A long strip of hydrophobic side chains, edged with charges, runs along the helices of an ESAT-6-like protein. The chemical problem is to cover this oily surface closely without crowding it or burying an unpaired charge. Every statement about binding here, whether a structure or an outcome, rests on computation rather than experiment.

Target sequence: MSDGQFTVTAQEMMDFAGKIETAIGQIEQERSALQTTVDNITGGWKGQAADAYKSLQTQVNEDVKKLKESLTAIKHAIELTTKHYASAEEEQKSLFGPQG

Starting binder: LRRFRRRLRRSKREFRYDADLARAATSRLLREVSAEDDDDDGDDDDEDDLEEILRILERAMDDVEEVMDSLEEKLDRMEEIAQ

Here is the predicted structure of the unmutated complex.
């Protein structure tokens, strides 16, 4: 098994991509649960506090959308970088020694 | 609300650590590719890709932190109202 620094970095990057997918799902679950709670509470609730609550939920939805988009862009960038590391690893096939 | 906020804080910390590693790895790879090109005037697709990737990572890291802070603040306000 290779002890190269590139191998460790690529694994850590793929772990990050997996964490990003997990985070996106978890954040969406929390957003959806919050939306349900807001709908239930504000269904019979009136006034400026209720309006503020609904407005905050709308802003949360918009922020979650932005967050998912940014996380997806990072995940894609990680996948592209990992491909470049794979190409660099192939160039190092002619390693002089088995130990780094 | 509390679970959502706690998850955000944990995700922000883990994200920052992992994103810093990814940025450093991308920056290191870009340096290695650039060092191998003595007379290349920018026709190398790998260099352009890595530069764009680094820019995306830096911008997206800032956006994620800003949005997570904004979400946390909004969740705090919703918690105050729901008291």
């Amino acid at each position: 098994m290779s002890d190269g620094q590139f191998t460790v970095t690529a694994q850590e990057m793929m772990d990050f991509a997996g964490k990003i997918e997990t985070a996106i799902g978890q954040i969406e679950q929390e957003r959806s649960a919050l939306q349900t709670t807001v709908d239930n509470i504000t269904g019979g609730w009136k006034g400026q506090a209720a309006d503020a609550y609904k407005s905050l939920q709308t802003q949360v939805n918009e922020d979650v959308k932005k967050l998912k988009e940014s996380l997806t862009a990072i995940k894609h960038a990680i996948e592209l970088t990992t491909k470049h590391y794979a190409s660099a690893e192939e160039e190092q096939k002619s390693l002089f020694g088995p130990q780094g | 609300l509390r679970r959502f906020r706690r998850r955000l804080r944990r995700s922000k910390r883990e994200f920052r650590y992992d994103a810093d590693l990814a940025r450093a790895a991308t920056s290191r790879l870009l340096r290695e590719v650039s060092a191998e090109d003595d007379d290349d005037d920018g026709d190398d697709d790998d260099e352009d890709d890595l530069e764009e990737i680094l820019r995306i990572l830096e911008r997206a890291m800032d956006d994620v932190e800003e949005v997570m802070d904004s979400l946390e603040e909004k969740l705090d306000r919703m918690e105050e109202i729901a008291q």

The binder has two helices. The first lies against target Phe16, Glu30 and Leu34, while the second follows the target from His84 to Trp45. Each trial makes mutations in the binder's parent sequence, meaning the best design so far, and is compared with it.

## Trial 1: Positions 71 and 78

What does Leu71Phe/Met78Ile do in the second helix?

Prediction: A large predicted loss, so the parent sequence stays. Binder Leu71 rests against target Val60, Asp63 and Val64, and binder Met78 against target Tyr53, Leu56 and Gln57. The mutant cannot be placed reliably, leaving no new contacts to inspect. A rigid ring or a branched replacement for flexible methionine may fit poorly.

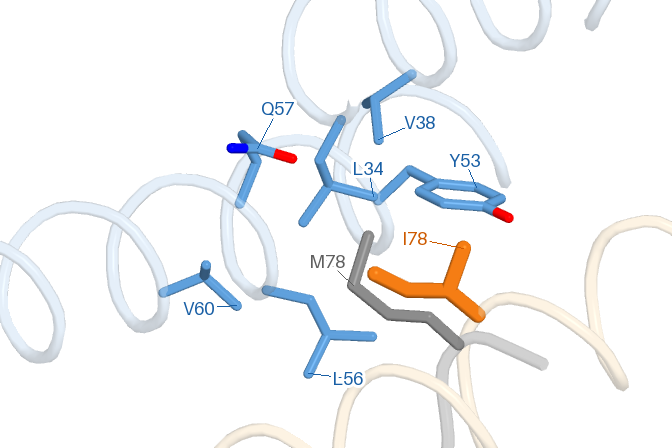
Met78Ile near target Tyr53, Leu56 and Gln57, with the old side chain gray, the new one orange and target residues blue. In every panel, a dashed line is a polar contact in that particular model; some don't hold up in repeat predictions, and the text doesn't count them.

## Trial 2: Positions 19 and 71

How does Ala19Pro/Leu71Ala, one mutation in each helix, fare?

Prediction: Predicted affinity holds about steady, and neither is kept. Proline, though usually awkward in a helix, preserves the contact with target Phe16. Binder Ala71 gives up leucine's packing but makes a backbone hydrogen bond to target Asp63. Binder Phe4 now reaches target Val60 and Val64, which may compensate.

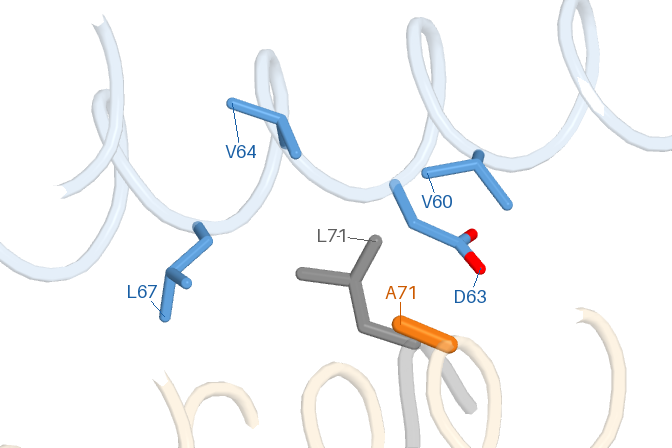
Leu71Ala beside target Val60, Asp63 and Val64.

## Trial 3: Positions 53 and 60

What follows from enlarging two second-helix residues with Ile53Trp/Ala60Asn?

Prediction: The calculation shows no real preference, so the parent sequence stands. Tryptophan retains isoleucine's contact with target Ala77 but loses Leu80. Asparagine touches target Ile74, as alanine does, and adds Ser70. The extra bulk seems merely to trade contacts.

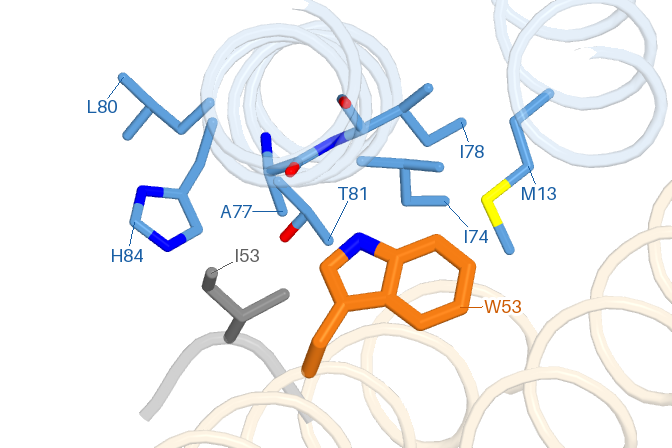
Ile53Trp near target Ala77 and Leu80.

## Trial 4: Positions 4 and 14

Does altering the first helix's charges with Phe4Asp/Glu14Arg matter?

Prediction: Binding is predicted to stay much the same, and the pair is dropped. The binder shifts, its position 4 leaving target Glu30, Arg31 and Leu34 for Thr37 and Ile41. Binder position 14, previously without a steady partner, meets target Glu30, which loses its salt bridge to binder Arg7. These exchanges may cancel out.

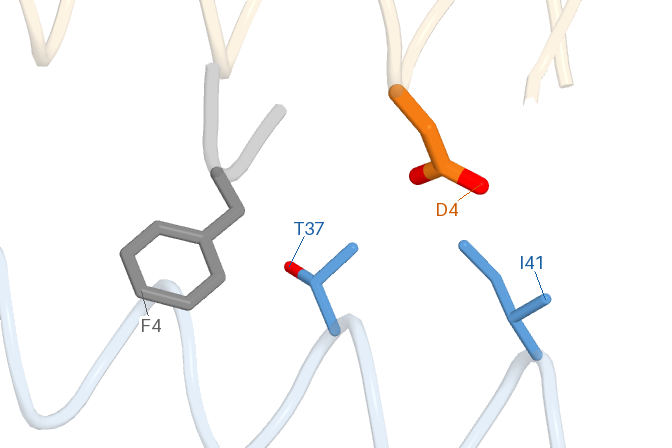
Phe4Asp near target Thr37 and Ile41, with the old binder laid onto the new pose.

## Trial 5: Positions 60 and 71

What comes of Ala60Gly/Leu71Ile in the second helix?

Prediction: The pair is predicted to boost binding and enters the parent sequence. Glycine only grazes target Ile74, where alanine packs. Isoleucine keeps target Asp63 and Val64 but releases Val60. Elsewhere, binder Ile56 gains target Ala77 and binder Leu57 loses target Ile74. The helix may settle differently, but the contacts do not clearly explain the gain, and neither mutation can be credited alone.

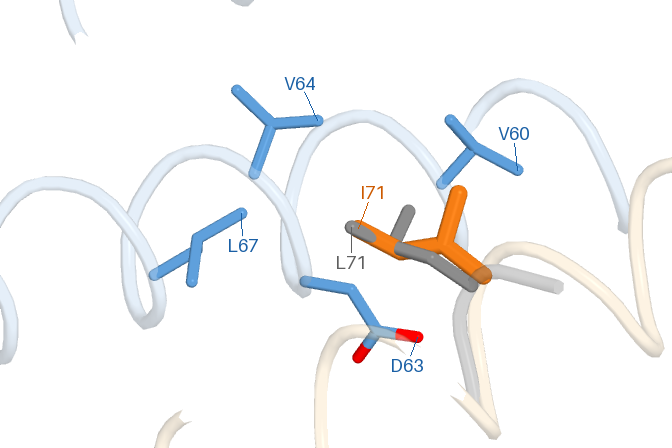
Leu71Ile beside target Val60, Asp63 and Val64.

## Trial 6: Positions 64 and 81

How does the same helix respond to Val64Phe/Ile81Thr?

Prediction: Predicted affinity falls, and both are discarded. Phenylalanine keeps valine's contacts with target Leu67 and Leu71 but loses Ser70. Binder Ile81 touches target Trp45, Ala49, Ala52 and Tyr53, whereas threonine reaches only Ala49 and Tyr53. A smaller, polar side chain probably covers this aromatic patch less well, though either mutation could be responsible.

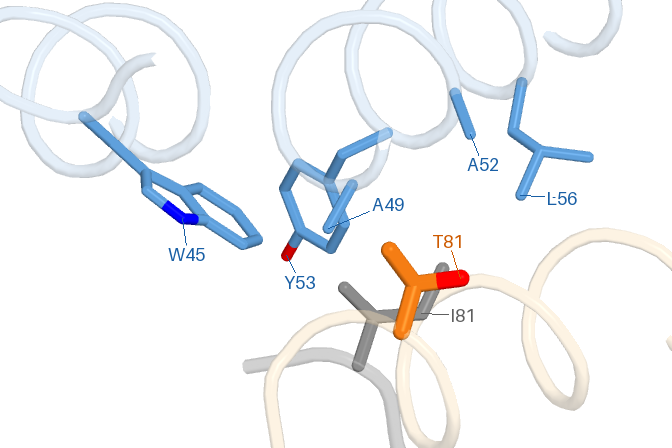
Ile81Thr among target Trp45, Ala49, Ala52 and Tyr53.

## Trial 7: Positions 28 and 61

What is the effect of Arg28His/Met61Ile?

Prediction: Little predicted change, so the parent sequence remains. On the first helix, arginine only brushes target Gln5 and Tyr85, and histidine finds no lasting partner. On the second, isoleucine loosens methionine's contact with target Ile74. Neither original side chain appears essential.

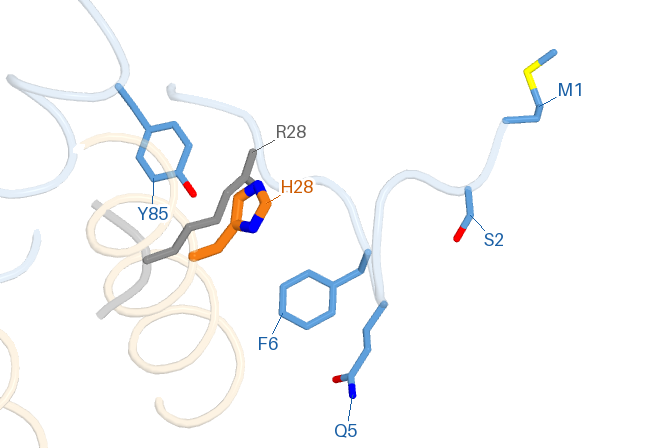
Arg28His near target Gln5, Phe6 and Tyr85.

## Trial 8: Positions 29 and 74

Do the conservative mutations Leu29Val/Lys74Arg make a difference?

Prediction: They are predicted to diminish binding and are not kept. Valine stays on target Tyr85 but exchanges His84 for Phe6. Arginine preserves lysine's packing against target Leu56, Gln59 and Val60 and its salt bridge to Asp63, adding a hydrogen bond to Gln59. Binder Leu8 and Leu57 lose target Ile27 and Ala77, respectively, so lost packing may outweigh the added bond.

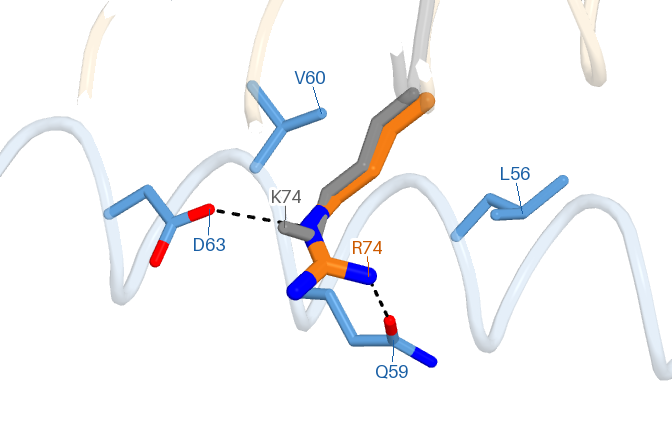
Lys74Arg beside target Leu56, Gln59, Val60 and Asp63.

## Trial 9: Positions 71 and 74

What happens with Ile71Phe/Lys74Glu, one helical turn apart?

Prediction: The pair is predicted to destabilize the complex severely and is rejected. No dependable arrangement emerges for the mutant. Glutamate would replace lysine's salt bridge to target Asp63 with repulsion. Phenylalanine, replacing the isoleucine against target Asp63 and Val64, also features in the large loss of trial 1. That suggests crowding, although it is never tested alone.

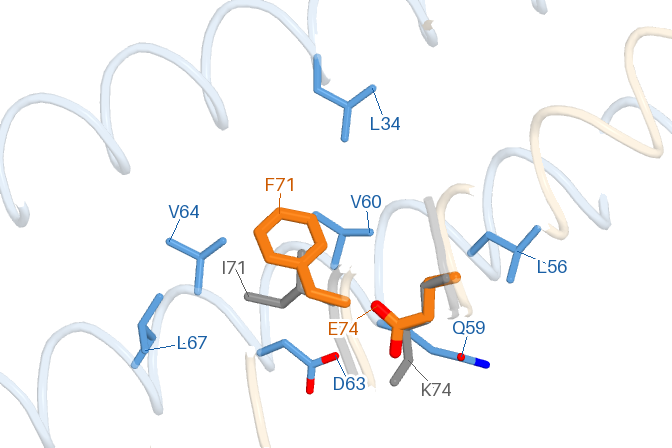
Ile71Phe/Lys74Glu near target Val60, Asp63 and Val64.

## Trial 10: Positions 25 and 53

Where does trimming both helices with Ala25Gly/Ile53Val lead?

Prediction: Predicted affinity is about level, and the parent sequence is retained. Glycine loses alanine's backbone hydrogen bond to target Tyr85 and most of its packing there. Valine lets go of target Thr81 but still covers Ala77 and Leu80, which may be enough.

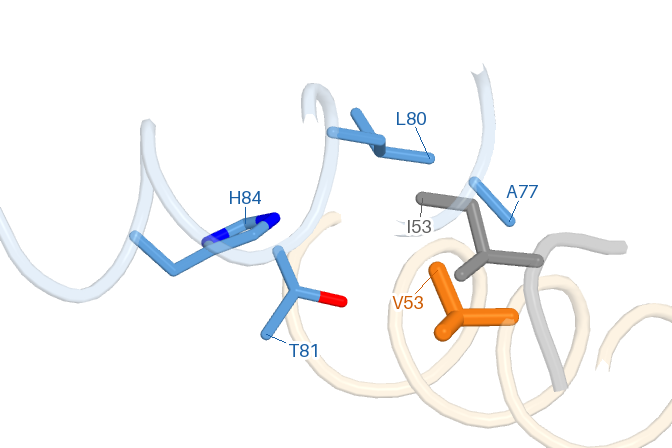
Ile53Val beside target Ala77, Leu80 and Thr81.

## Trial 11: Positions 19 and 57

How does Ala19Gly/Leu57Lys compare with the parent sequence?

Prediction: It is disfavored by the calculation and set aside. Glycine nearly loses alanine's contact with target Phe16. Lysine keeps leucine's contact with target Ala77, adds Ile78 and hydrogen-bonds to Thr81. Despite these additions, a charge in hydrophobic surroundings may be costly, as may glycine's flexibility at this point in the first helix.

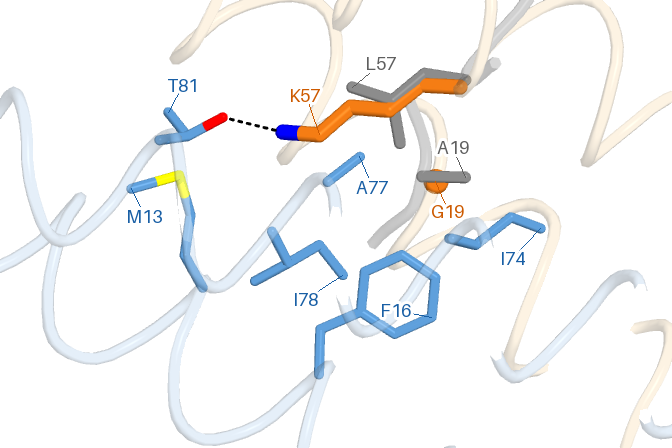
Ala19Gly/Leu57Lys near target Phe16, Ala77, Ile78 and Thr81.

## Trial 12: Positions 28 and 64

What does the calculation make of Arg28Trp/Val64Lys?

Prediction: A predicted loss, and neither carries forward. Tryptophan packs against target Tyr85, which arginine only skims, while binder Ala25 loses its hydrogen bond there. Lysine, like phenylalanine in trial 6, keeps target Leu67 and Leu71 but loses Ser70. Both results are consistent with a spot suited to compact valine, though neither isolates it.

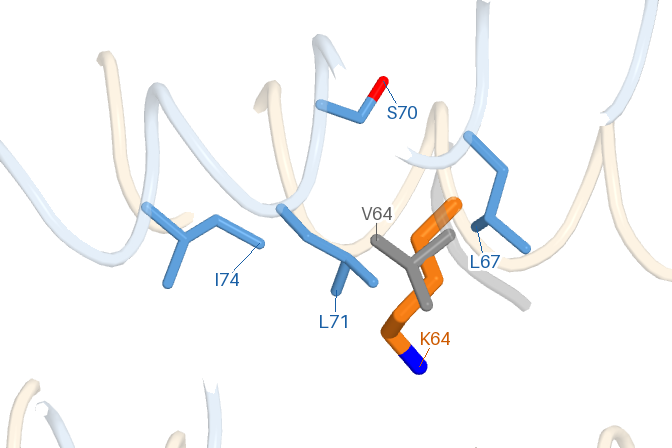
Val64Lys among target Leu67, Ser70 and Leu71.

## Trial 13: Positions 18 and 70

What if Asp18Asn/Ser70Arg removes one charge and adds another?

Prediction: The calculation is essentially indifferent, so the parent sequence stays. Asparagine remains on target Phe16 but forfeits aspartate's salt bridge to Lys19. Arginine turns serine's hydrogen bond with target Asp63 into a salt bridge, yet approaches the positive target Lys66. The electrostatic changes plausibly offset one another.

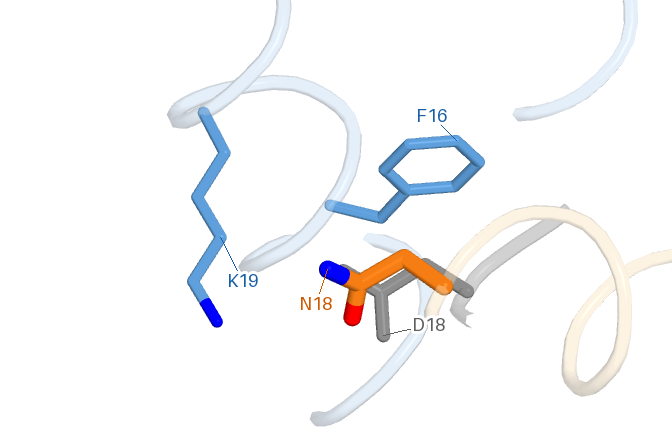
Asp18Asn beside target Phe16 and Lys19.

## Trial 14: Positions 15 and 18

How does Phe15Ile/Asp18Tyr play out in the first helix?

Prediction: Predicted affinity rises sharply, and both join the parent sequence. Isoleucine keeps phenylalanine's contacts with target Ala23 and Leu71 while leaving Phe16 and Ile20. Tyrosine packs against target Phe16 and Lys19, giving up the salt bridge. Binder Leu21 takes up target Phe16 as binder Ala19 and Ala22 leave it, and binder Ser11 gains target Ile27. Tyrosine's ring may suit both the neighboring ring and lysine's hydrocarbon stem, with the smaller isoleucine making room, but the gain belongs to the pair.

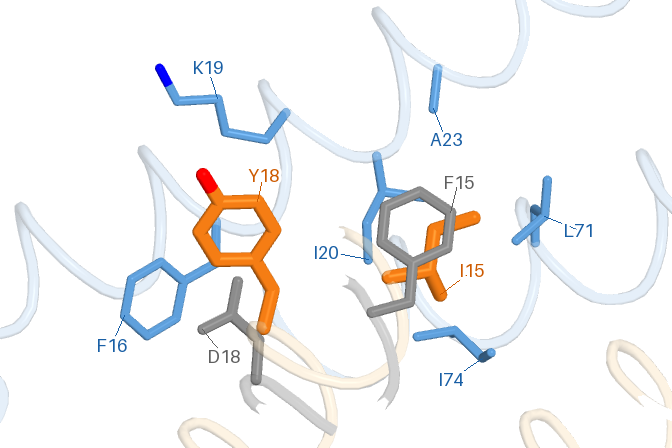
Phe15Ile/Asp18Tyr near target Phe16, Lys19, Ala23 and Leu71.

## Trial 15: Positions 25 and 28

What results from making the first helix oilier with Ala25Ile/Arg28Phe?

Prediction: No appreciable change is predicted, and neither is adopted. Isoleucine exchanges target Val8 for Met13, Thr81 and Tyr85. Phenylalanine keeps target Phe6 but lacks arginine's hydrogen bond to Thr7. Binder Ala22 and Thr26 lose packing against target Met13 and Thr81, respectively, so coverage seems mostly redistributed.

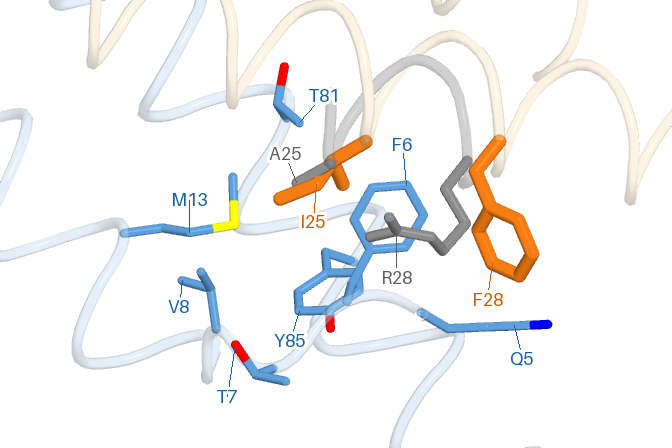
Ala25Ile/Arg28Phe near target Phe6, Val8, Met13 and Tyr85.

## Trial 16: Positions 18 and 46

What does Tyr18Ala/Asp46Met bring?

Prediction: It is predicted to diminish binding, leaving the parent sequence in place. Alanine still touches target Phe16 but no longer reaches Lys19. On the second helix, methionine keeps aspartate's packing against target His84 without the hydrogen bond. This fits a useful role for the tyrosine ring, although the missing bond may also matter.

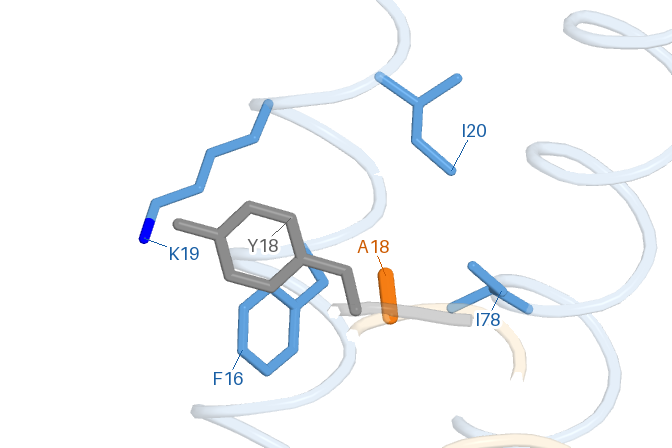
Tyr18Ala beside target Phe16 and Lys19.

## What this target wants

The best design comes from trial 14 and carries Phe15Ile/Asp18Tyr/Ala60Gly/Leu71Ile, a large predicted gain over the start with a confidently modelled interface.

Final binder: LRRFRRRLRRSKREIRYYADLARAATSRLLREVSAEDDDDDGDDDDEDDLEEILRILERGMDDVEEVMDSIEEKLDRMEEIAQ

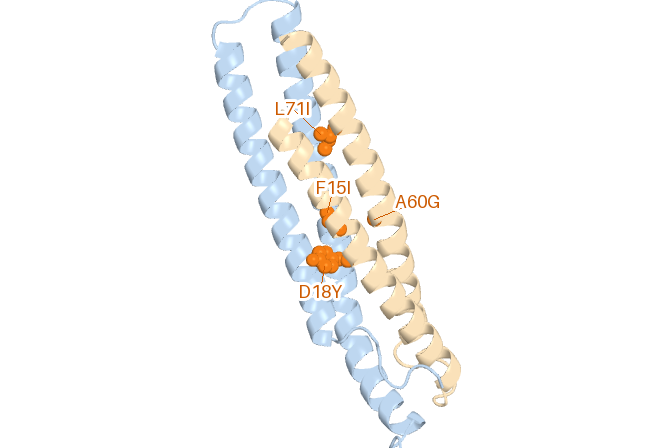
The whole final complex, with the target pale blue, the binder pale orange and side chains that differ from the start as orange spheres.

Because mutations come in pairs, preferences at single positions are inferences. On the binder's first helix, the predictions favor aromatic Tyr18 against target Phe16 and Lys19, together with aliphatic Ile15 against target Ala23 and Leu71.

On the second helix, they favor a nonaromatic hydrophobic stripe: Leu57 on target Ile74 and Ala77, Val64 on target Leu67 and Leu71, Ile71 (paired with Gly60) on target Val64, and Met78 and Ile81 around target Tyr53. Binder Lys74 supplies a positive partner for target Asp63, and binder Asp46 a hydrogen bond for target His84. Binder positions 25, 28 and 53 appear more tolerant.

The predictions argue against phenylalanine at binder position 71, a negative charge at 74, lysine at 57, large side chains at 64 and a small polar one at 81. Overall, they favor hydrophobic side chains that fit the surface over simply adding bulk or hydrogen bonds.